Student: The target is a DUF3601 domain-containing protein from Pseudomonadota. Its site is a patch of strands and surrounding loops, with aromatic and charged side chains mixed together. The binder is an antibody Fv.

Target sequence: MIGNGSPKGAYSERGVGHGYSLMEPGKRYRVIKAFKDFDGQEHPVGEEWTYVGTAFLSYDDGRSIFVSLDGEKEWHIRMQDRAEEQGPILDNLRDYIAAL

Starting design: VH: QVQLTESGPGLVAPSQSLSITCTVSGFSRPDPNVHWVRQPPGKGLEWLVVIKSSGSAYYNSALKSRLSISKDNSKSQVFLKMNSLQTDDTAMYYCARGPPFDYWGQGTTLTVSS VL: DIELTQSPATLSVTPGDSVSLSCRASQSIVLFLHWYQQKSHESPRLLIKYAYTRESGIPSRFSGSGSGTDFTLSINSVETEDFGMYFCQQPSEDGLTFGGGTKLEIK

Tutor: Every structure and change in binding here is predicted, not measured. Numbering runs sequentially along each chain, without an antibody scheme.

At the start, heavy-chain Lys52 forms a salt bridge with target Asp61 and a hydrogen bond to the target's Ser58 backbone. Heavy-chain Tyr58 and light-chain Glu93 and Leu96 meet target Tyr59, while the first and second light-chain loops supply further packing.

Student: Categorise heavy-chain N33A with light-chain L31R, Y50F and S92A: affinity-enhancing, affinity-reducing or affinity-neutral.

Tutor: Predicted to be affinity-reducing against the parent, meaning the best design so far. In the parent, light-chain Leu31 rests on target Tyr11, and light-chain Tyr50 on target His76 and Arg78. Charging the former and removing the latter's hydroxyl could each matter, but the variant has no reliable structure to tell us.

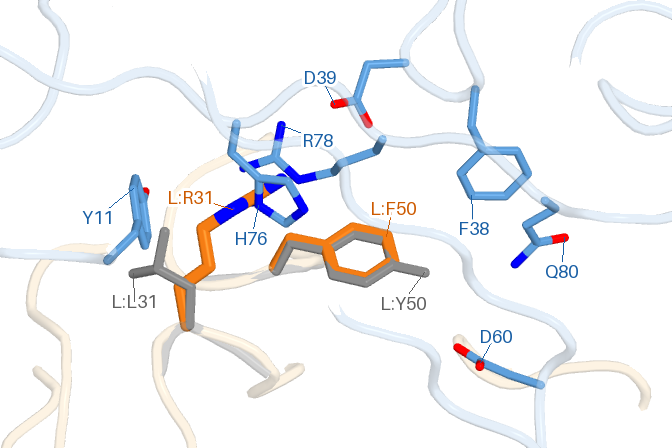
Light-chain Y50F and L31R are laid onto the parent's pose, old side chains gray and new ones orange, with target residues including Tyr11, His76 and Arg78 in blue. Here and below, any dashes link polar atoms that lie close in one sampled model; the text follows the consensus of the predictions, so the two can differ.

Student: With heavy-chain G98E and P99G plus light-chain K49G and Y50R, is binding tightened or loosened?

Tutor: Loosened, by the look of the prediction. Heavy-chain Gly98 grazes target Asp60, and light-chain Tyr50 lies against target Arg78, so the swaps may put like charges together in both places. That is inference, since the new arrangement is uncertain.

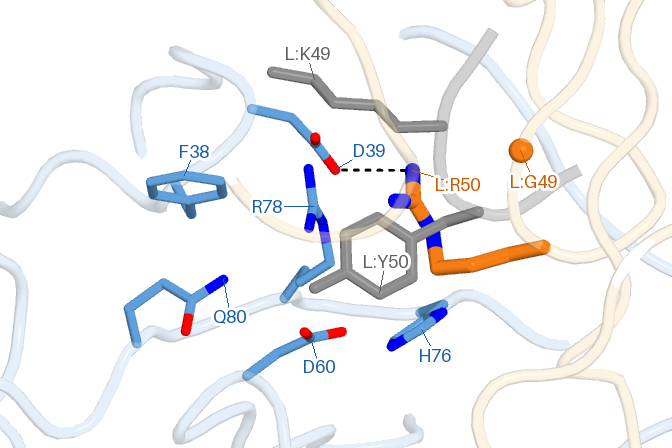
Light-chain Y50R and K49G are shown with target Asp39, His76 and Arg78.

Student: Does heavy-chain G98R with light-chain F32Y, Y50L and Y52R compromise binding relative to the parent?

Tutor: Yes, it compromises predicted binding. Light-chain Phe32 sits on target Ala55, Leu57 and Ser64, a largely nonpolar spot where a hydroxyl may be awkward. The ring against target His76 and Arg78 also goes. No dependable pose emerges, and no single swap can be blamed.

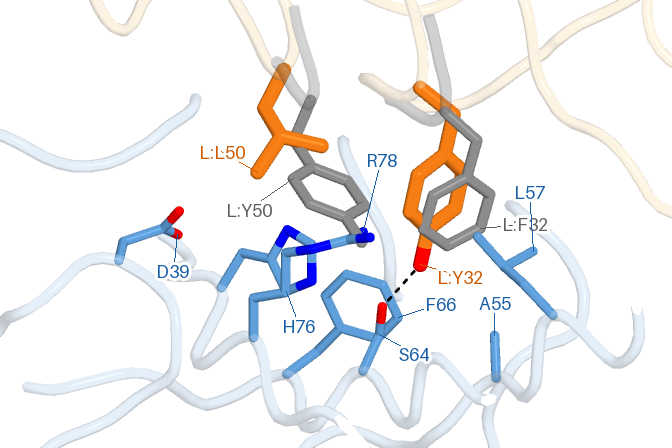
Light-chain F32Y and Y50L appear with target Ala55, Leu57, His76 and Arg78.

Student: Do heavy-chain Y58H and P100I with light-chain S28A and F32K push affinity up or down?

Tutor: Down, as modelled. The new contacts are unclear, but lysine at light-chain 32 would bring a charge toward target Ala55 and Leu57, which cannot compensate it. Histidine at heavy-chain 58 may also cover target Tyr59 less well.

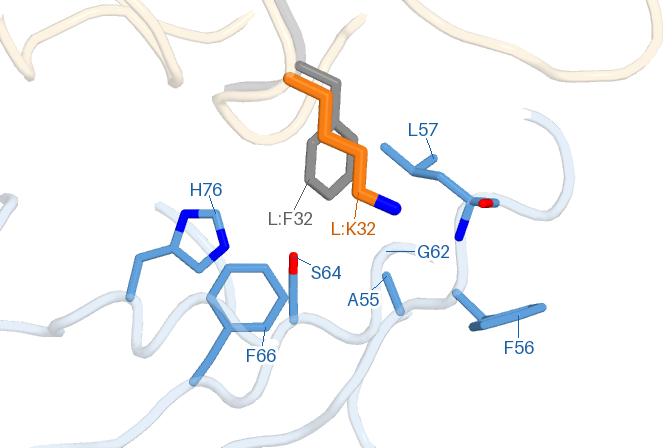
Light-chain F32K is laid onto the parent's pose with target Ala55, Leu57 and Ser64.

Student: In what direction, if any, would heavy-chain N33T and Y58R with light-chain L31F and F32A move binding?

Tutor: Downward, in the prediction. Alanine removes the ring covering target Ala55 and Leu57, and arginine replaces a ring against target Tyr59. Lost packing is plausible, though the variant cannot be placed with confidence.

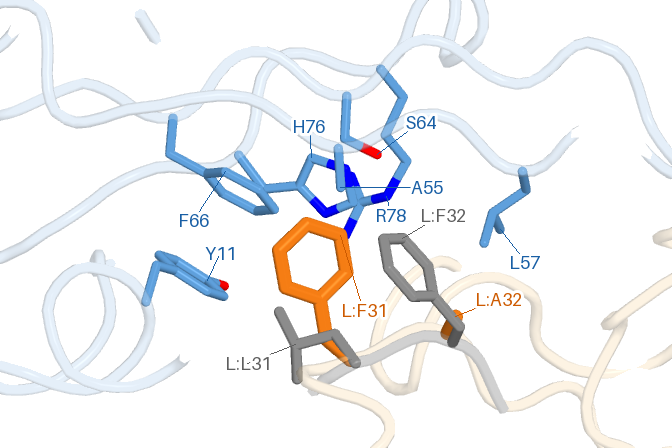
Light-chain L31F and F32A are overlaid on the parent's pose with target Tyr11, Ala55 and Leu57.

Student: Briefly: light-chain Y50E and binding?

Tutor: It impairs predicted binding. Glutamate might seem a natural partner for target Arg78, yet no trustworthy pose results. Because this swap comes alone, it suggests that tyrosine's fit against target His76 and Arg78 is worth more than an opposite charge.

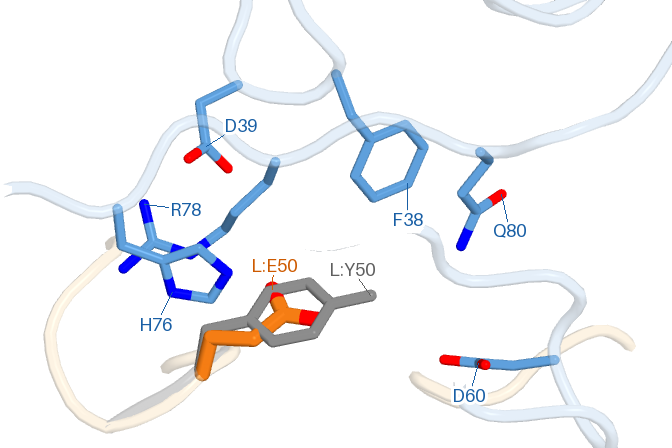
Light-chain Y50E is set on the parent's pose with target Asp39, Asp60, His76 and Arg78.

Student: How would you categorise heavy-chain N33L with Y58F?

Tutor: Affinity-reducing, as computed. Heavy-chain Asn33 only skims target Tyr59, Asp60, Asp61 and Arg82, while heavy-chain Tyr58 leans on that same tyrosine. Both swaps remove polar groups, but with the variant's placement unsettled, the contacts do not explain the loss.

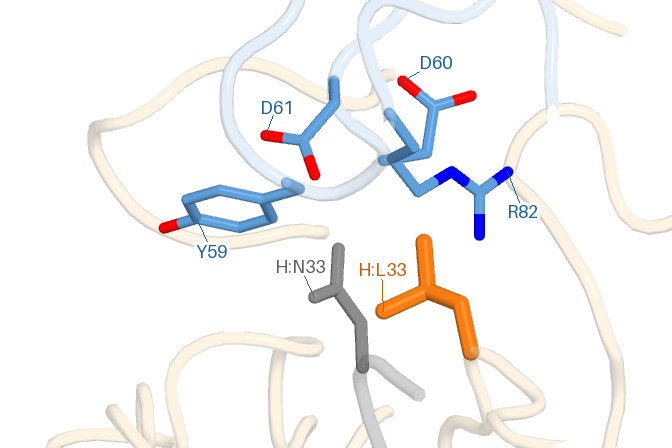
Heavy-chain N33L is shown with target Tyr59, Asp60, Asp61 and Arg82.

Student: With heavy-chain R29K, V50M, Y58L and P100H, is binding tightened or loosened?

Tutor: Loosened, going by the prediction. Heavy-chain Arg29 and Pro100 have no lasting target contact in this parent, whereas heavy-chain Val50 brushes target Tyr59 and heavy-chain Tyr58 rests on it. The fit around that target ring may suffer, but there is no firm structure to check.

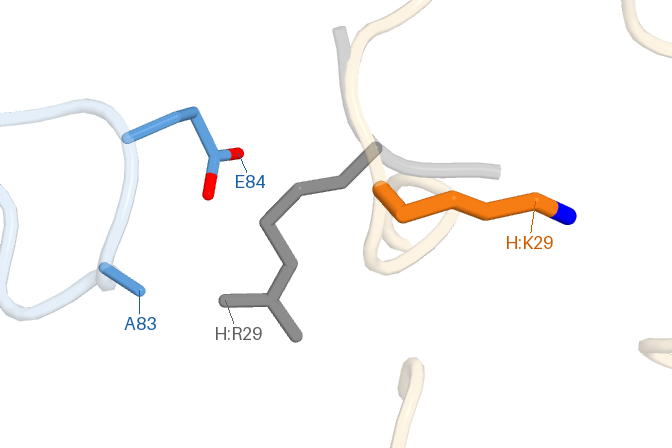
Heavy-chain R29K is laid onto the parent's pose with target Ala83 and Glu84.

Student: Does heavy-chain N33K compromise binding?

Tutor: Yes, it is expected to. The asparagine lies near target Asp60 and Asp61, but also target Arg82. Lysine may be too long or meet that positive charge; its position is unresolved. Nearby acids do not guarantee a salt bridge.

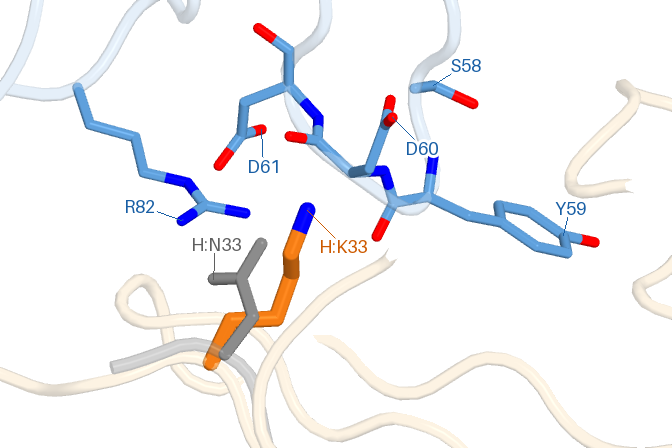
Heavy-chain N33K is overlaid on the parent's pose with target Asp60, Asp61 and Arg82.

Student: In your opinion, do heavy-chain Y58D and G98Y with light-chain S28F and F32D push affinity up or down?

Tutor: Down, by prediction. Aspartates replace the rings against target Tyr59 and against target Ala55 and Leu57. A short, charged side chain is costly to bury, a likely contributor, although the new contacts are unknown.

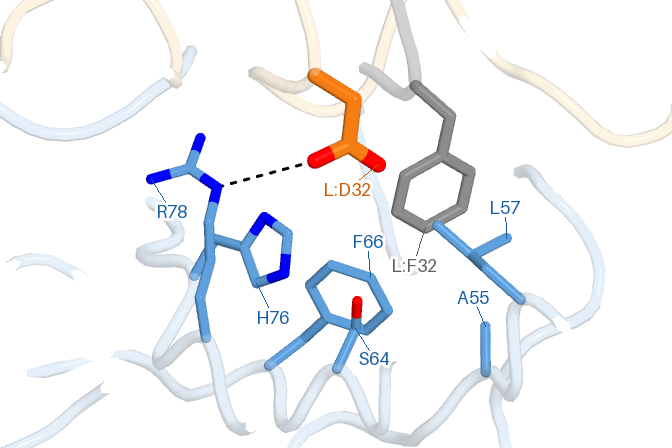
Light-chain F32D appears with target Ala55, Leu57 and Ser64.

Student: Which way, if any, would heavy-chain Y58R with light-chain F32K move binding?

Tutor: Downward, as modelled. The same rings now give way to positive charges, again without a credible pose. Together with the preceding variant, this hints that these patches prefer uncharged packing, though neither position is tested alone.

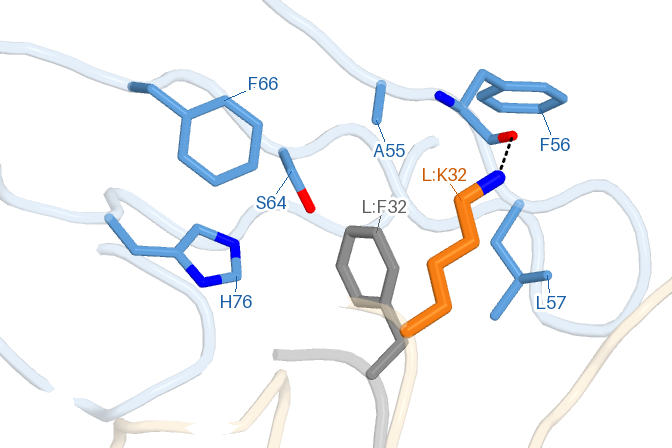
Light-chain F32K is shown with target Ala55, Leu57 and Phe66.

Student: Briefly: heavy-chain R29Y, P99R and P100Q with light-chain S28D, and binding?

Tutor: They impair computed binding. Of the old residues, only heavy-chain Pro99 reaches the target, faintly, at Tyr59 and Asp60. Contacts explain little, and the variant's pose is doubtful. Losing adjacent prolines may make the third heavy-chain loop floppier.

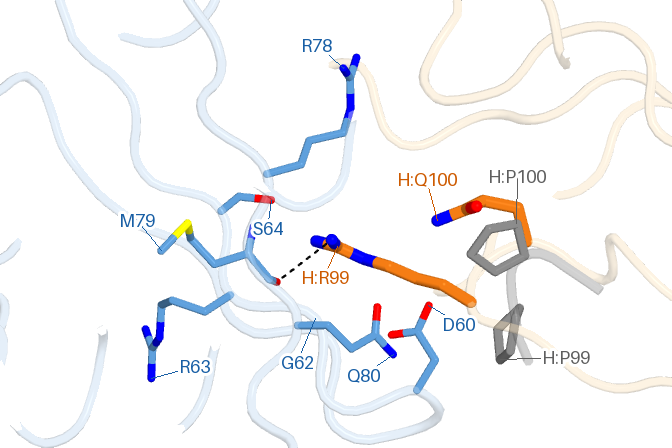
Heavy-chain P99R and P100Q appear with target Asp60, Arg63 and Arg78.

Student: Categorise light-chain V30I.

Tutor: Affinity-enhancing, in the prediction. Valine lies against target Arg14; isoleucine keeps that contact and also reaches target Val16. Its extra carbon probably extends the nonpolar packing while preserving the branched shape. This variant becomes the parent.

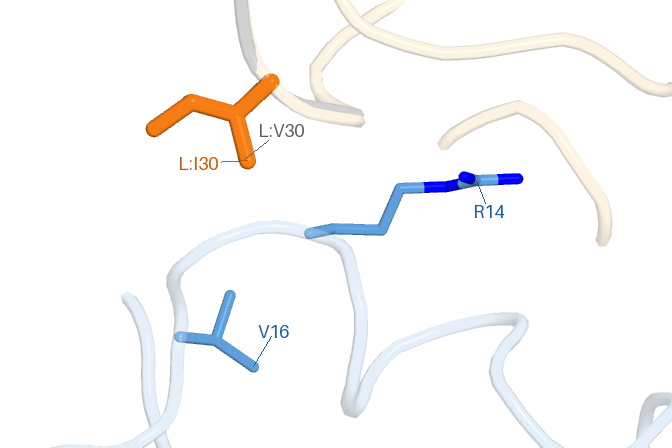
Light-chain V30I is shown with target Arg14 and Val16, the old binder laid onto the new pose.

Student: With heavy-chain N33L and Y58F plus light-chain L31P and P91A, is binding tightened or loosened?

Tutor: Greatly tightened, by the look of the prediction, and all these swaps carry forward. Light-chain Pro91 hardly reaches target Leu57, whereas alanine packs against target Tyr59 and hydrogen-bonds to it through its own backbone. Replacing proline frees the backbone, which may allow this. Light-chain Pro31 keeps leucine's contact with target Tyr11 and exchanges target Arg14 for Phe66.

Heavy-chain Leu33 gives up the hydrogen bond that asparagine makes to the target's Tyr59 backbone in this parent, and lies against target Asp60 and Arg82. Heavy-chain Phe58 covers target Ser58 as well as Tyr59. Elsewhere, heavy-chain Arg29 gains a salt bridge to target Glu85, packing on target Phe38 and a hydrogen bond to its backbone. Light-chain Lys49 no longer sits near the like charge of target Arg78, while light-chain Glu93 loses its hold on target Ser58 and Tyr59.

The same heavy-chain pair fares worse on the starting design, so its effect may depend on the light chain, or the light-chain swaps may outweigh it.

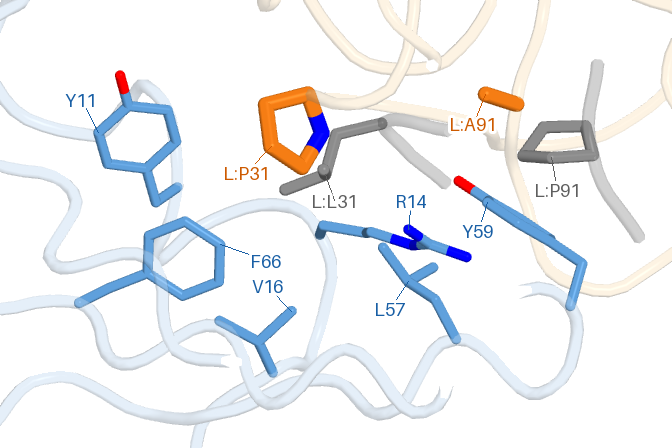
Light-chain L31P and P91A appear with target Tyr11, Leu57, Tyr59 and Phe66.

Student: Does light-chain F32I with L96G compromise binding relative to the parent?

Tutor: No, it is a large predicted improvement, and the new parent. Light-chain Ile32 stays on target Leu57 and trades target Ala55 for His76, so a ring is evidently not essential. Light-chain Gly96 gives up leucine's contact with target Tyr59, which heavy-chain Val50 now presses against.

Heavy-chain Lys52 adds packing on target Asp61, light-chain Ser28 hydrogen-bonds to target Arg14, and heavy-chain Asp31 is no longer close to the like charge of target Glu84. Light-chain Pro31 and Tyr52 let go of target Phe66 and Ala10, respectively. Smaller side chains may let the surfaces settle together, but neither swap can be credited alone.

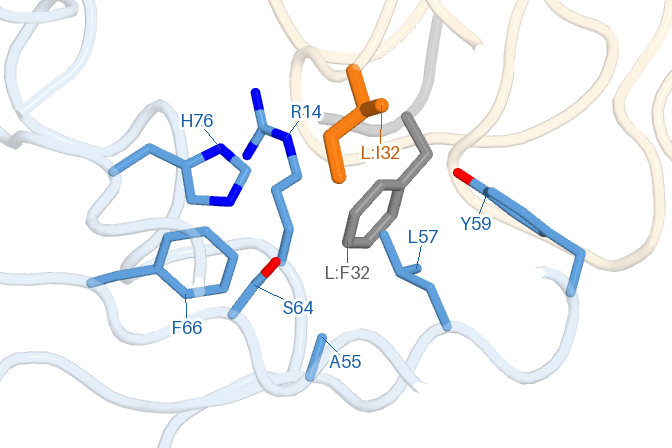
Light-chain F32I is shown with target Ala55, Leu57 and His76.

Student: Do heavy-chain R29Q and P100R with light-chain S28R and P31N push affinity up or down?

Tutor: Far down, as computed. Glutamine cannot keep heavy-chain Arg29's salt bridge to target Glu85. The new arginines replace residues near target Arg78 and Arg14, risking repulsion, and light-chain Pro31's packing on target Ala10 and Tyr11 may be lost. With no reliable pose, each remains a possibility.

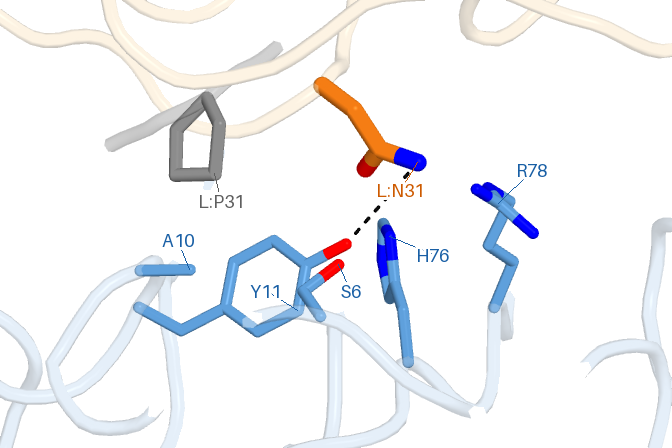
Light-chain P31N appears with target Ser6, Ala10 and Tyr11.

Student: In what direction, if any, would light-chain Y52T move binding?

Tutor: Downward, in the prediction, so the parent stays. Tyrosine lies across target Ser6 and Pro7; threonine instead hydrogen-bonds to the target's Gly5 backbone. Light-chain Thr53 and Ser67 pick up packing on target Ile2 and Ala10, respectively, but these gains apparently do not repay the loss of the broad ring.

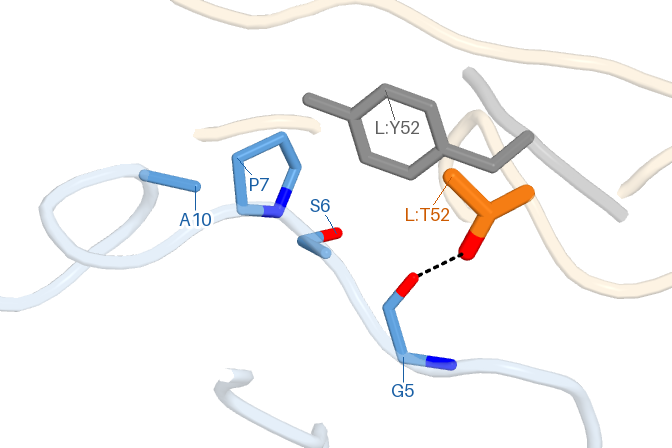
Light-chain Y52T is shown with target Gly5, Ser6, Pro7 and Ala10.

Student: Briefly: heavy-chain K52E and binding?

Tutor: It severely impairs predicted binding. Lysine forms a salt bridge with target Asp61, packs against it and target Tyr59, and donates a hydrogen bond to the target's Ser58 backbone. The variant has no convincing pose, but glutamate would presumably forfeit those polar bonds and set acid against acid.

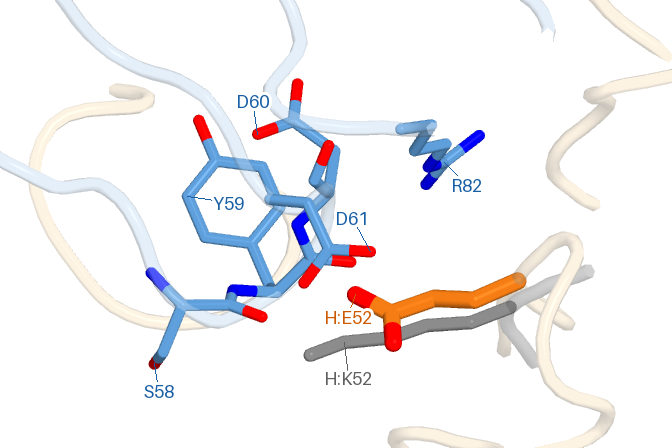
Heavy-chain K52E appears with target Ser58, Tyr59 and Asp61.

Student: Which design is best overall?

Tutor: The one carrying heavy-chain N33L and Y58F with light-chain V30I, L31P, F32I, P91A and L96G. It is predicted to bind far better than the start, and its modelled interface is confident.

Final design: VH: QVQLTESGPGLVAPSQSLSITCTVSGFSRPDPLVHWVRQPPGKGLEWLVVIKSSGSAFYNSALKSRLSISKDNSKSQVFLKMNSLQTDDTAMYYCARGPPFDYWGQGTTLTVSS VL: DIELTQSPATLSVTPGDSVSLSCRASQSIIPILHWYQQKSHESPRLLIKYAYTRESGIPSRFSGSGSGTDFTLSINSVETEDFGMYFCQQASEDGGTFGGGTKLEIK

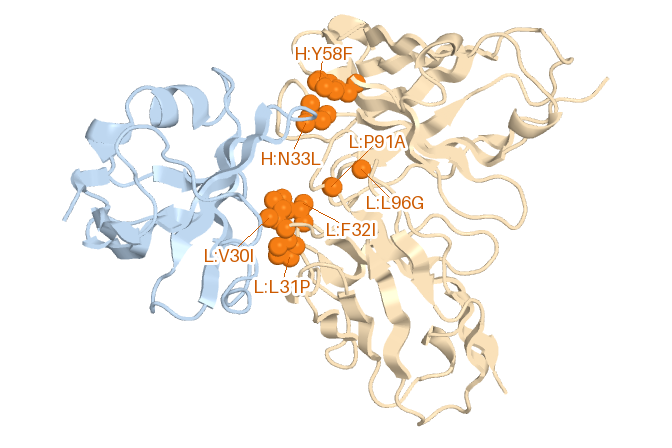
The whole final complex shows the target in pale blue and the binder in pale orange, with side chains that differ from the start as orange spheres.

Student: What does this target want from a binder?

Tutor: The predictions favor nonpolar surroundings for target Tyr59, supplied by heavy-chain Val50, Phe58 and Pro99, plus a backbone hydrogen bond from light-chain Ala91. They favor well-placed positive charges: heavy-chain Lys52 at target Asp61, which a lone swap supports, and heavy-chain Arg29 at target Glu85, where the evidence is less direct.

On the light chain, they favor aliphatic Ile30, Pro31 and Ile32 across target Tyr11, Arg14, Leu57 and His76, with a small polar residue at 28. Light-chain 50 and 52 do best as tyrosines, the first against target His76 and Arg78, the second against target Ser6 and Pro7.

They disfavor an acid at heavy-chain 52 or light-chain 50, lysine at heavy-chain 33 and threonine at light-chain 52. Charges at heavy-chain 58 and light-chain 32 also look unpromising, though they appear only in combinations.